Mutating an antibody Fv against a PrtN family protein

The starting antibody Fv covered the C-terminal helix and tail of its target, a pyocin activator PrtN family protein from Gammaproteobacteria. Nothing was measured in a lab: structures and outcomes alike were computed.

Target: MTSLLGSPSTKSLLAAKYNYQPLIPLSEVAEEYLGLTPNTAKRKARNSELPFPVVRLGESQKLPWYVSFDHLASFIERQLCESHQDWCRMQP

Starting design: VH: QVQLQESGPGLVKPSETLSLTCTVSGGSISSGSWSWIRQPPGKGLEWIGYIFSSGRTRYNPSLKSRVTISVDTAKNQFSLNLNSVTAADTAVYYCAREGPRSLLGRSIFAGMDVWGQGTPVTVSS VL: DIVMTQSPLSLPVTPGEPASMSCRSSQSLLAGKGITFLDWYLQKPGQSPQLLIYLASKRASGVSDRFSGSGSGTNFTLKISRVEAEDVGVYYCMQSLKGPLTFGPGTKVDIK

Predicted complex (target, then binder):
Amino acid sequence: MTSLLGSPSTKSLLAAKYNYQPLIPLSEVAEEYLGLTPNTAKRKARNSELPFPVVRLGESQKLPWYVSFDHLASFIERQLCESHQDWCRMQP
Amino acid sequence: QVQLQESGPGLVKPSETLSLTCTVSGGSISSGSWSWIRQPPGKGLEWIGYIFSSGRTRYNPSLKSRVTISVDTAKNQFSLNLNSVTAADTAVYYCAREGPRSLLGRSIFAGMDVWGQGTPVTVSS
Amino acid sequence: DIVMTQSPLSLPVTPGEPASMSCRSSQSLLAGKGITFLDWYLQKPGQSPQLLIYLASKRASGVSDRFSGSGSGTNFTLKISRVEAEDVGVYYCMQSLKGPLTFGPGTKVDIK
Repeated sequence: MTSLLGSPSTKSLLAAKYNYQPLIPLSEVAEEYLGLTPNTAKRKARNSELPFPVVRLGESQKLPWYVSFDHLASFIERQLCESHQDWCRMQP
Repeated sequence: QVQLQESGPGLVKPSETLSLTCTVSGGSISSGSWSWIRQPPGKGLEWIGYIFSSGRTRYNPSLKSRVTISVDTAKNQFSLNLNSVTAADTAVYYCAREGPRSLLGRSIFAGMDVWGQGTPVTVSS
Repeated sequence: DIVMTQSPLSLPVTPGEPASMSCRSSQSLLAGKGITFLDWYLQKPGQSPQLLIYLASKRASGVSDRFSGSGSGTNFTLKISRVEAEDVGVYYCMQSLKGPLTFGPGTKVDIK
């Protein structure tokens, strides 16, 4: 019981991975979580085709795209829930 | 309040493809399990398949070779294609959402808590 | 495939009296953490199905407390404490533990 209460959550592990930053550069997540090249990720960001909202913090097209930590964590938790239930339903 | 509405042709010729769309309003399709279910006249309910917003699909093995379910998140819609239809495919077709639940600190899907009104489809020459 | 059966297939009822119906599954619907993947639906004449009970015993939003579900494993019961005229229709159980998702054949409830 006590050891389970001390176990890190998925959200807390993700926060530690990104040094507790509220905004994560899209370049840091695109390949790892989405399997996208940087150019494809930028195109999808511009066209609102990514599975989470992204933002530039200014008007320049040279500025990087970011995803908020909350949106990234929500996306990952949603994928885990869907994958887990699908996996359970496929077990003999 | 999430609402679902089926649309598509009510009459399909044998051997052709049945195509239906379900429009989601009052909520986002970006999370959830989205099902198609059918009911032949005077008979019970048969689950056709579902799609998650991620694009992951599962189909009833009895239909798997003929069925495709897809999602369009930009339009907040999911769709059913059933190829090579016969008279046996005549039914009312429903779309439904399997409700997200939080239970014991976990997220699961349980209970189809939103249904469309159903759209009758007849397969006839 | 998990086969769902229901009894009785036809259930004549009298308004004001209790009613009860059963659902059986060919395999246990109990998953980890004590979660049981069994739902009940009512399809009133000419309408879409509506959810009554999910996870064997949880009442869906807006559903009268006259409806209660119970059971675990392979045997499940839906009870109506006091039947009303609007309760007429076909009651389906459904399992969502394993794909393909499967419905029972239904219990048709009619006023005597």

H: and L: mark the binder's heavy and light chains, numbered sequentially, and unprefixed residues are the target's. Initially, Arg89 formed a salt bridge with H:Glu98 and hydrogen bonds with H:Tyr50 and the CDR-L3 backbone. H:Arg58 paired with Asp86, while H:Ile108 and H:Phe109 lay against Gln85 and Glu82.

1. With leucine in place of H:Arg56 in CDR-H2, the predicted complex was about as tight as before. Arginine had only grazed Asp86, and leucine rested against it, but a hydrocarbon probably offered a carboxylate little. The starting design was kept.

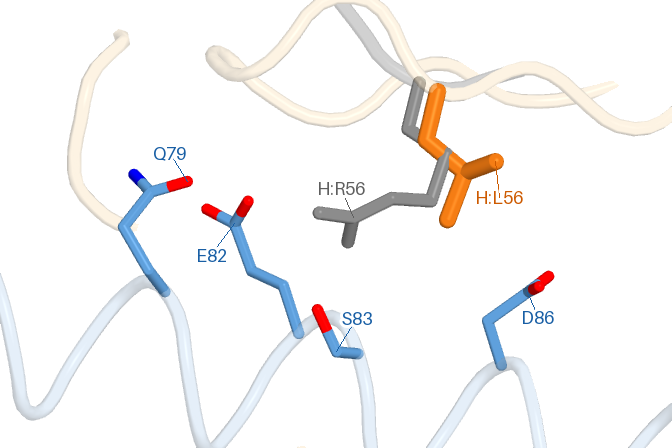
Leucine (orange) in place of H:Arg56 (gray), with target Gln79, Glu82, Ser83 and Asp86 in blue. Throughout, dashed lines are the polar contacts of just the one model drawn; only those that persist from model to model count as bonds in the text.

2. Glutamate in place of H:Tyr50 in CDR-H2 gave a far worse predicted interface and was dropped. Tyrosine had hydrogen-bonded to Arg89 and lain against it, whereas the variant could not be placed reliably. Losing the ring and adding negative charge near Asp86 may both have hurt.

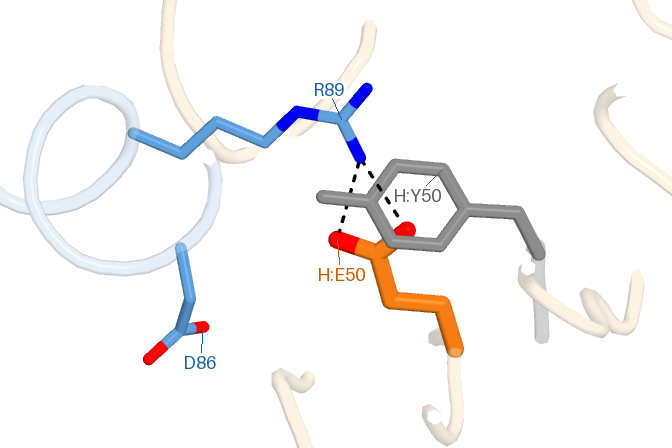
Glutamate in place of H:Tyr50, with Asp86 and Arg89.

3. Glutamine in place of H:Phe52 in CDR-H2 was predicted to strengthen binding, giving the best design so far. Phenylalanine had leaned on Glu82 and Asp86, while glutamine made no lasting contact. Contacts alone did not explain the gain; perhaps this acidic patch preferred a polar neighbour.

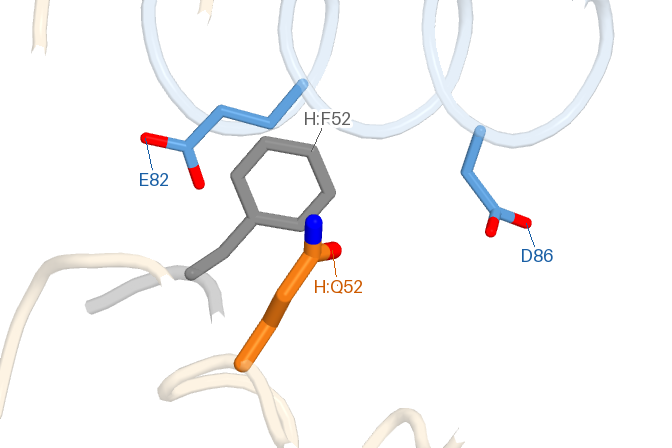
Glutamine in place of H:Phe52, with Glu82 and Asp86.

4. The variant with phenylalanine in place of H:Gln52, alanine in place of H:Gly99 and methionine in place of H:Ser107 was modelled to bind much like the best design so far. Phenylalanine regained Glu82 and Asp86. In CDR-H3, methionine added Arg78 to serine's contact with Cys81, and alanine, like glycine, stayed unengaged. Gains and losses may have cancelled, and nothing was kept.

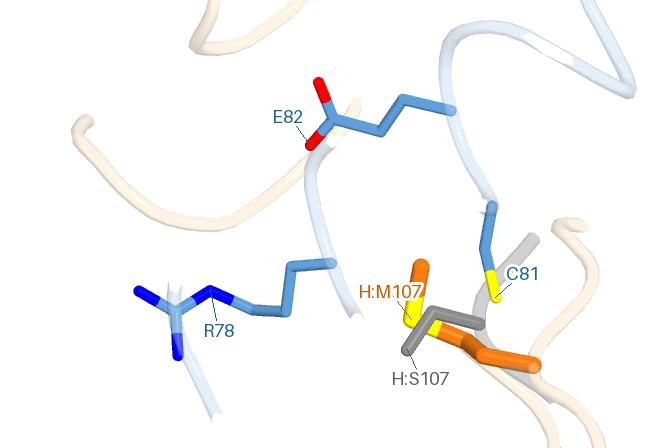
Methionine in place of H:Ser107, with Arg78, Cys81 and Glu82.

5. With serine in place of H:Pro100, tyrosine in place of H:Ser107 and isoleucine in place of L:Gly99, the predicted complex was tighter. Serine hydrogen-bonded to Arg78, where proline had made no steady contact. Tyrosine spread beyond Cys81 onto Glu77 and Arg78. In CDR-L3, isoleucine preserved the backbone bond to Arg89 and added packing against Arg89 and Met90. Fuller coverage of the helix plausibly helped, though no single mutation could be credited. All were carried forward.

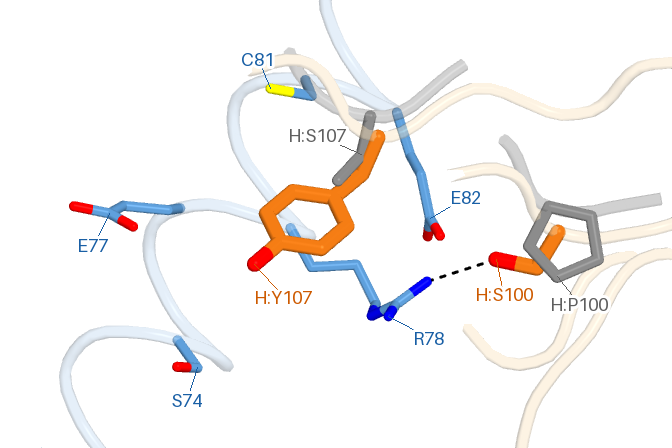
Tyrosine in place of H:Ser107 and serine in place of H:Pro100, with Glu77, Arg78 and Cys81.

6. Phenylalanine in place of H:Gln52, now alone, gave a worse predicted interface. Glutamine had brushed Arg89. The ring settled on Asp86, but H:Arg56 lost its bond to Ser83 and its packing against Asp86, and H:Ile108 left Gln85. The ring may have unsettled its neighbours, and glutamine stayed.

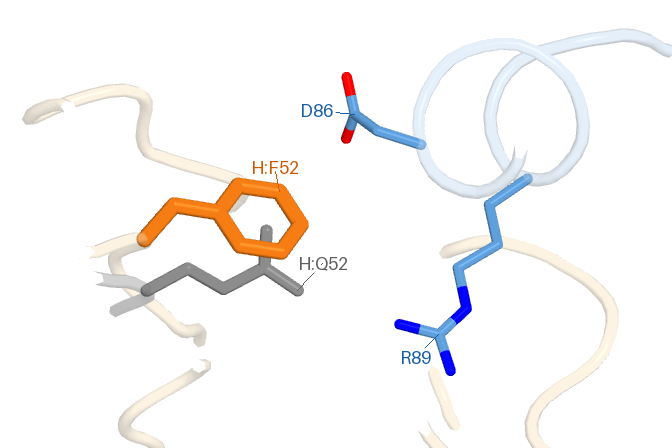
Phenylalanine in place of H:Gln52, with Asp86 and Arg89.

7. Tyrosine in place of H:Ala110, arginine in place of L:Lys98 and glycine in place of L:Ile99 were predicted to weaken binding greatly and were discarded. Arginine kept lysine's hydrogen bond to the Cys88 backbone but not to Gln91, and glycine gave up isoleucine's packing. Neither residue at H:110 engaged the target. The binder shifted, gaining hydrogen bonds elsewhere but losing CDR-H3 packing against Arg78, Glu82 and Gln85, which probably mattered more.

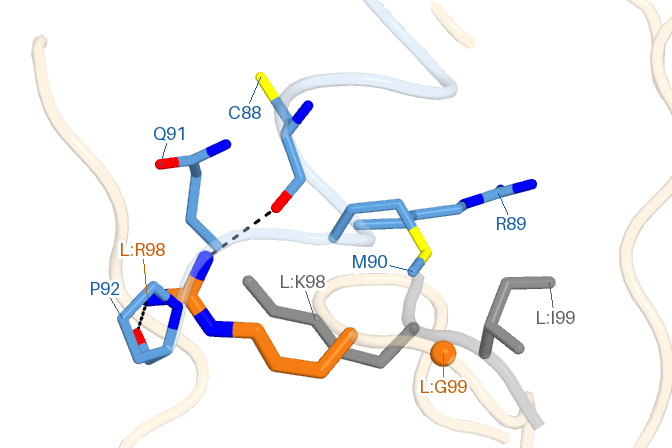
Arginine in place of L:Lys98 and glycine in place of L:Ile99, with Cys88 through Pro92.

8. The variant with leucine in place of H:Ser30, isoleucine in place of H:Arg101 and glutamine in place of L:Lys98 was expected to bind about equally well and was not kept. Leucine gave CDR-H1 new contacts with Glu49 and Leu50, while H:101 remained unengaged. Glutamine held Gln91 but lost Cys88 and Arg89, and H:Ile108 slipped off Gln85, possibly offsetting any gain.

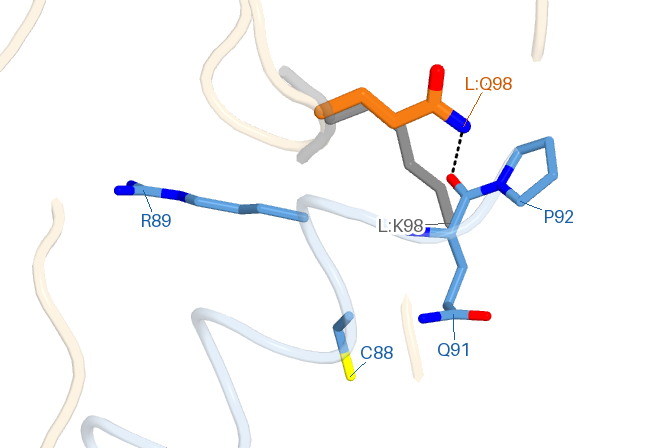
Glutamine in place of L:Lys98, with Cys88, Arg89 and Gln91.

9. With leucine in place of H:Ser30, phenylalanine in place of H:Ser53 and valine in place of H:Arg56, the computed complex was tighter, becoming the best design so far. Neither serine had made steady contact. In a shifted pose, leucine nestled among Leu36, Lys44, Leu50 and Pro51, phenylalanine met Leu34, and H:Ser28 engaged Glu49 and Leu50. Covering this largely hydrophobic patch apparently outweighed losing arginine's bond to Ser83 and salt bridge to Asp86.

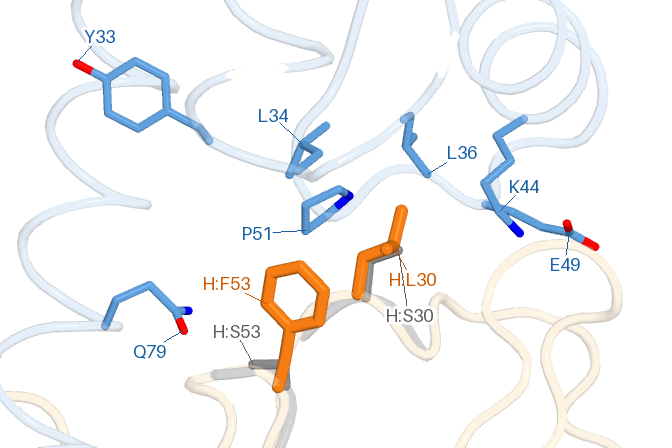
Leucine in place of H:Ser30 and phenylalanine in place of H:Ser53, with Leu34, Leu36, Lys44 and Pro51, the old binder overlaid on the new pose.

10. Phenylalanine in place of H:Gln52, isoleucine in place of H:Arg101 and glutamine in place of L:Lys98 gave a roughly equal predicted interface and were set aside. Phenylalanine pressed on Glu82 and Asp86, H:101 stayed unengaged, and glutamine lost lysine's bonds to the target backbone. New contacts may have compensated: H:Gly32 with Glu82, H:Ala74 with Arg43, and L:Phe37 with Gln85.

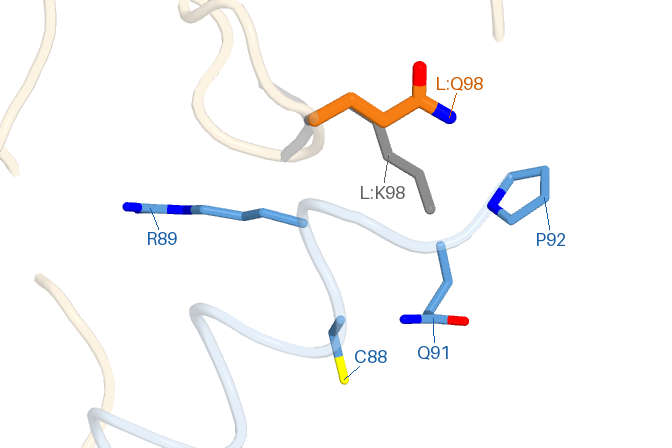
Glutamine in place of L:Lys98, with Cys88, Arg89, Gln91 and Pro92.

11. Tryptophan in place of H:Ser31 in CDR-H1 was predicted to make binding much weaker. Serine had sat just within reach of Pro51, Phe75 and Gln79, and the variant had no dependable pose. There was probably no room for an indole ring, and serine stayed.

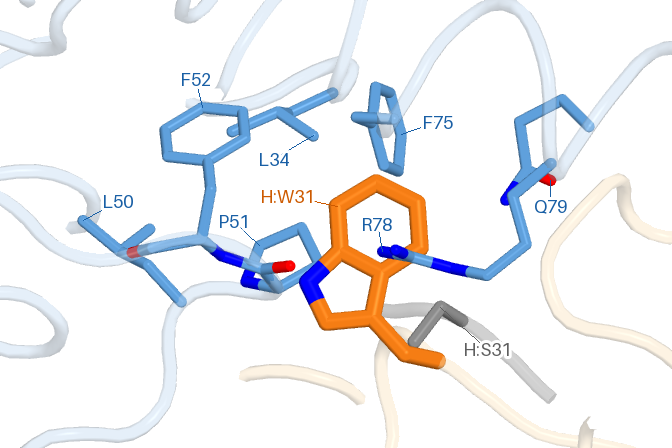
Tryptophan in place of H:Ser31, overlaid on the earlier pose, with Pro51, Phe75 and Gln79.

12. The variant with isoleucine in place of H:Leu30, aspartate in place of H:Phe53 and isoleucine in place of L:Lys98 was modelled to bind far more weakly and was dropped. The binder moved, H:Ile30 traded leucine's patch for Glu49, and H:Ser28 lost its hold. Aspartate left Leu34 and sat near Glu82, likely repelling it. L:Ile98 had no side-chain donor to replace lysine's hydrogen bonds.

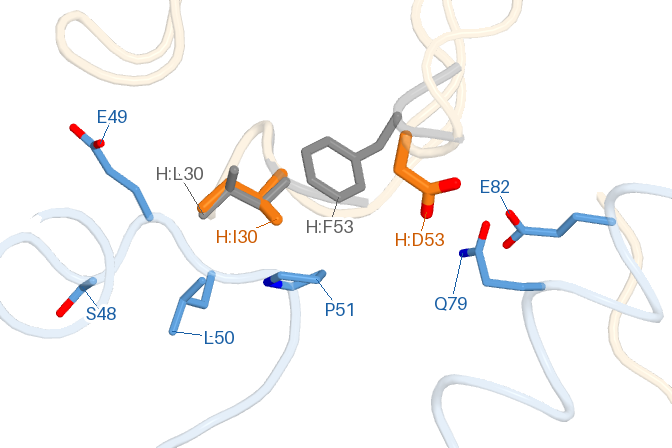
Isoleucine in place of H:Leu30 and aspartate in place of H:Phe53, with Glu49, Leu50 and Glu82, the old binder overlaid on the new pose.

13. With aspartate in place of H:Ser28, leucine in place of H:Phe53 and aspartate in place of H:Glu98, the predicted complex was far weaker, and nothing was kept. No trustworthy pose emerged, so the fate of the Leu34 contact was unknown. H:Asp28 might have repelled Glu49, and the shorter H:Asp98 might have fallen short of Arg89.

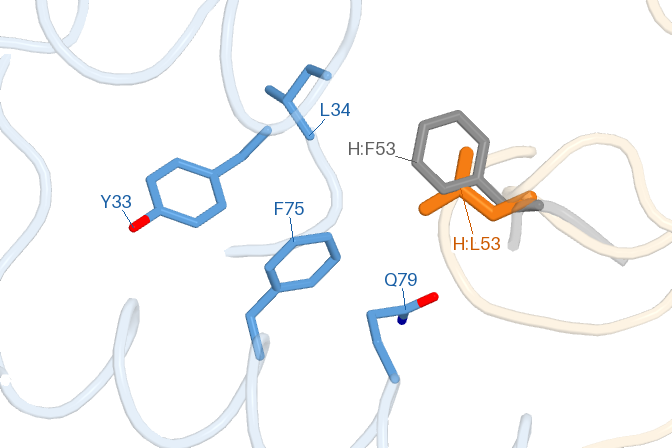
Leucine in place of H:Phe53, overlaid on the earlier pose, with Tyr33, Leu34, Phe75 and Gln79.

14. Leucine in place of L:Phe37 in CDR-L1 left the predicted interface about level and was not adopted. Both side chains merely skimmed Gln85, suggesting a peripheral position.

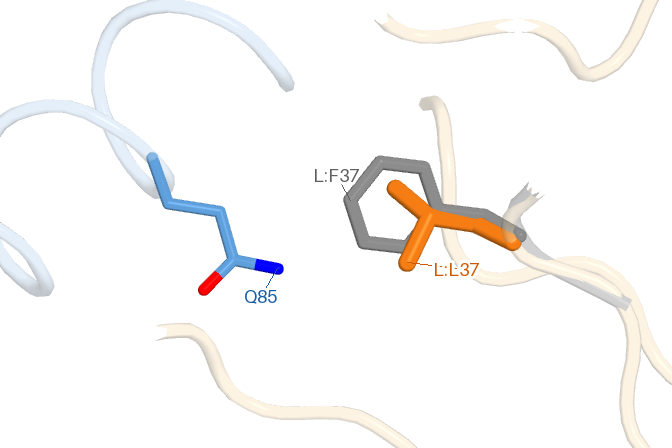
Leucine in place of L:Phe37, with Gln85.

15. Alanine in place of H:Gly27, alanine in place of H:Phe53 and threonine in place of H:Gly105 were predicted to leave binding about unchanged and were not retained. Positions H:27 and H:105 made glancing contact at most, before and after. H:Ala53 lost Leu34, and H:Leu30 lost Leu50, so those contacts seemed dispensable here.

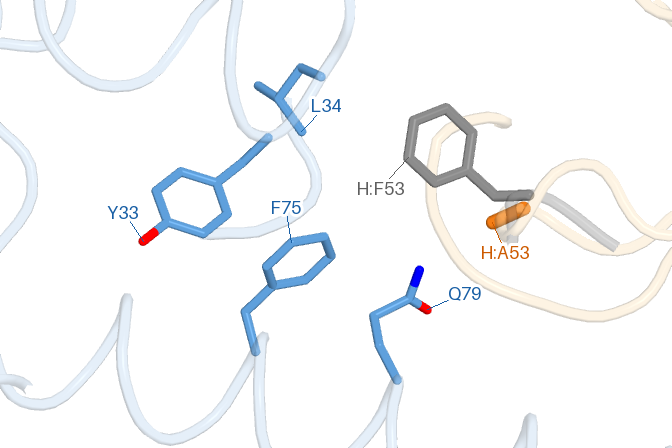
Alanine in place of H:Phe53, with Tyr33, Leu34, Phe75 and Gln79.

16. The variant with only glutamine in place of L:Lys98 was expected to bind far more weakly, so lysine stayed. Lysine had bonded to the Cys88 and Gln91 backbone and lain along Arg89, whereas this variant could not be confidently positioned. An ammonium group suits the exposed carbonyls at a helix end. Still, variants 8 and 10 had tolerated glutamine, so its cost apparently depended on the other mutations present.

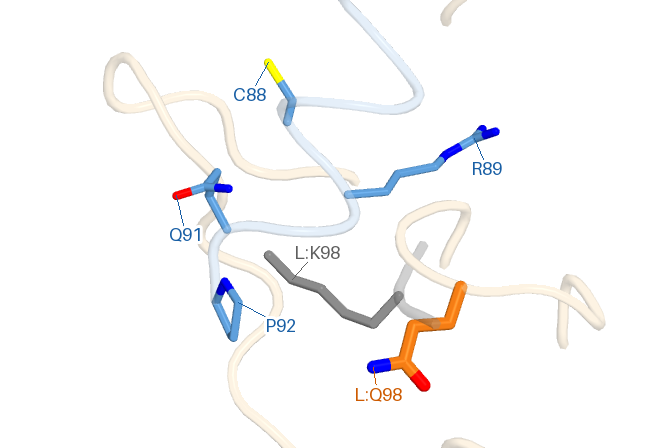
Glutamine in place of L:Lys98, with Cys88, Arg89, Gln91 and Pro92.

17. With proline in place of H:Leu30, threonine in place of H:Tyr50 and alanine in place of L:Leu101, the modelled complex was far weaker, lacked a reliable pose and was discarded. H:Leu30 had covered the hydrophobic patch, H:Tyr50 had bonded to Asp86 and Arg89, and L:Leu101 had brushed Arg89. Both regions may have suffered at once.

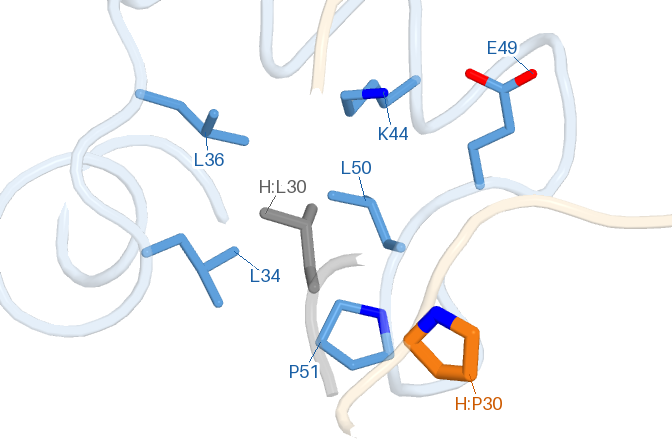
Proline in place of H:Leu30, overlaid on the earlier pose, with Leu36, Lys44, Leu50 and Pro51.

The best design overall was variant 9, combining the mutations of variants 3, 5 and 9. Its predicted binding was far better than the starting design's, with moderate confidence in the interface.

Final design: VH: QVQLQESGPGLVKPSETLSLTCTVSGGSILSGSWSWIRQPPGKGLEWIGYIQFSGVTRYNPSLKSRVTISVDTAKNQFSLNLNSVTAADTAVYYCAREGSRSLLGRYIFAGMDVWGQGTPVTVSS VL: DIVMTQSPLSLPVTPGEPASMSCRSSQSLLAGKGITFLDWYLQKPGQSPQLLIYLASKRASGVSDRFSGSGSGTNFTLKISRVEAEDVGVYYCMQSLKIPLTFGPGTKVDIK

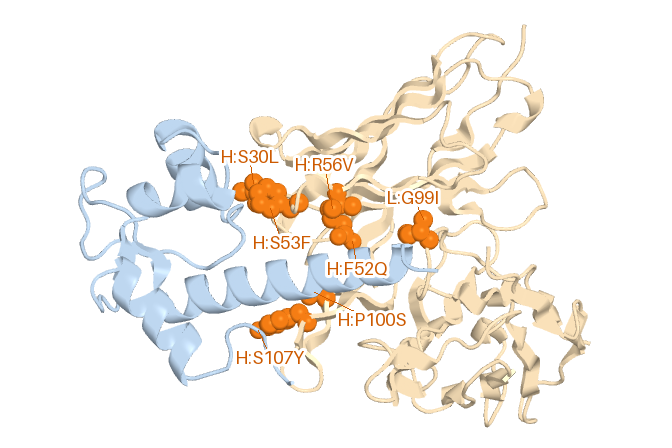
The final complex, with the target pale blue, the binder pale orange and side chains differing from the start as orange spheres.

For this target, the predictions favored surrounding Arg89 and Asp86 with complementary groups: glutamate at H:98, arginine at H:58, a hydrogen-bonding aromatic at H:50, and lysine at L:98 for the helix end. Glutamine suited H:52 better than phenylalanine. They also favored bulky side chains along the helix at H:107 to H:109 and L:99, and leucine at H:30 on the patch around Leu36 and Pro51, supported by H:Ser28, though none of these was tested alone. Phenylalanine at H:53 reached Leu34 but seemed optional, as did arginine at H:56.

The predictions argued against great bulk at H:31 and against replacing H:Tyr50 or L:Lys98. Every variant placing a new acid near the target's carboxylates, at H:28, H:50 or H:53, also fared far worse, although only the H:50 mutation was isolated.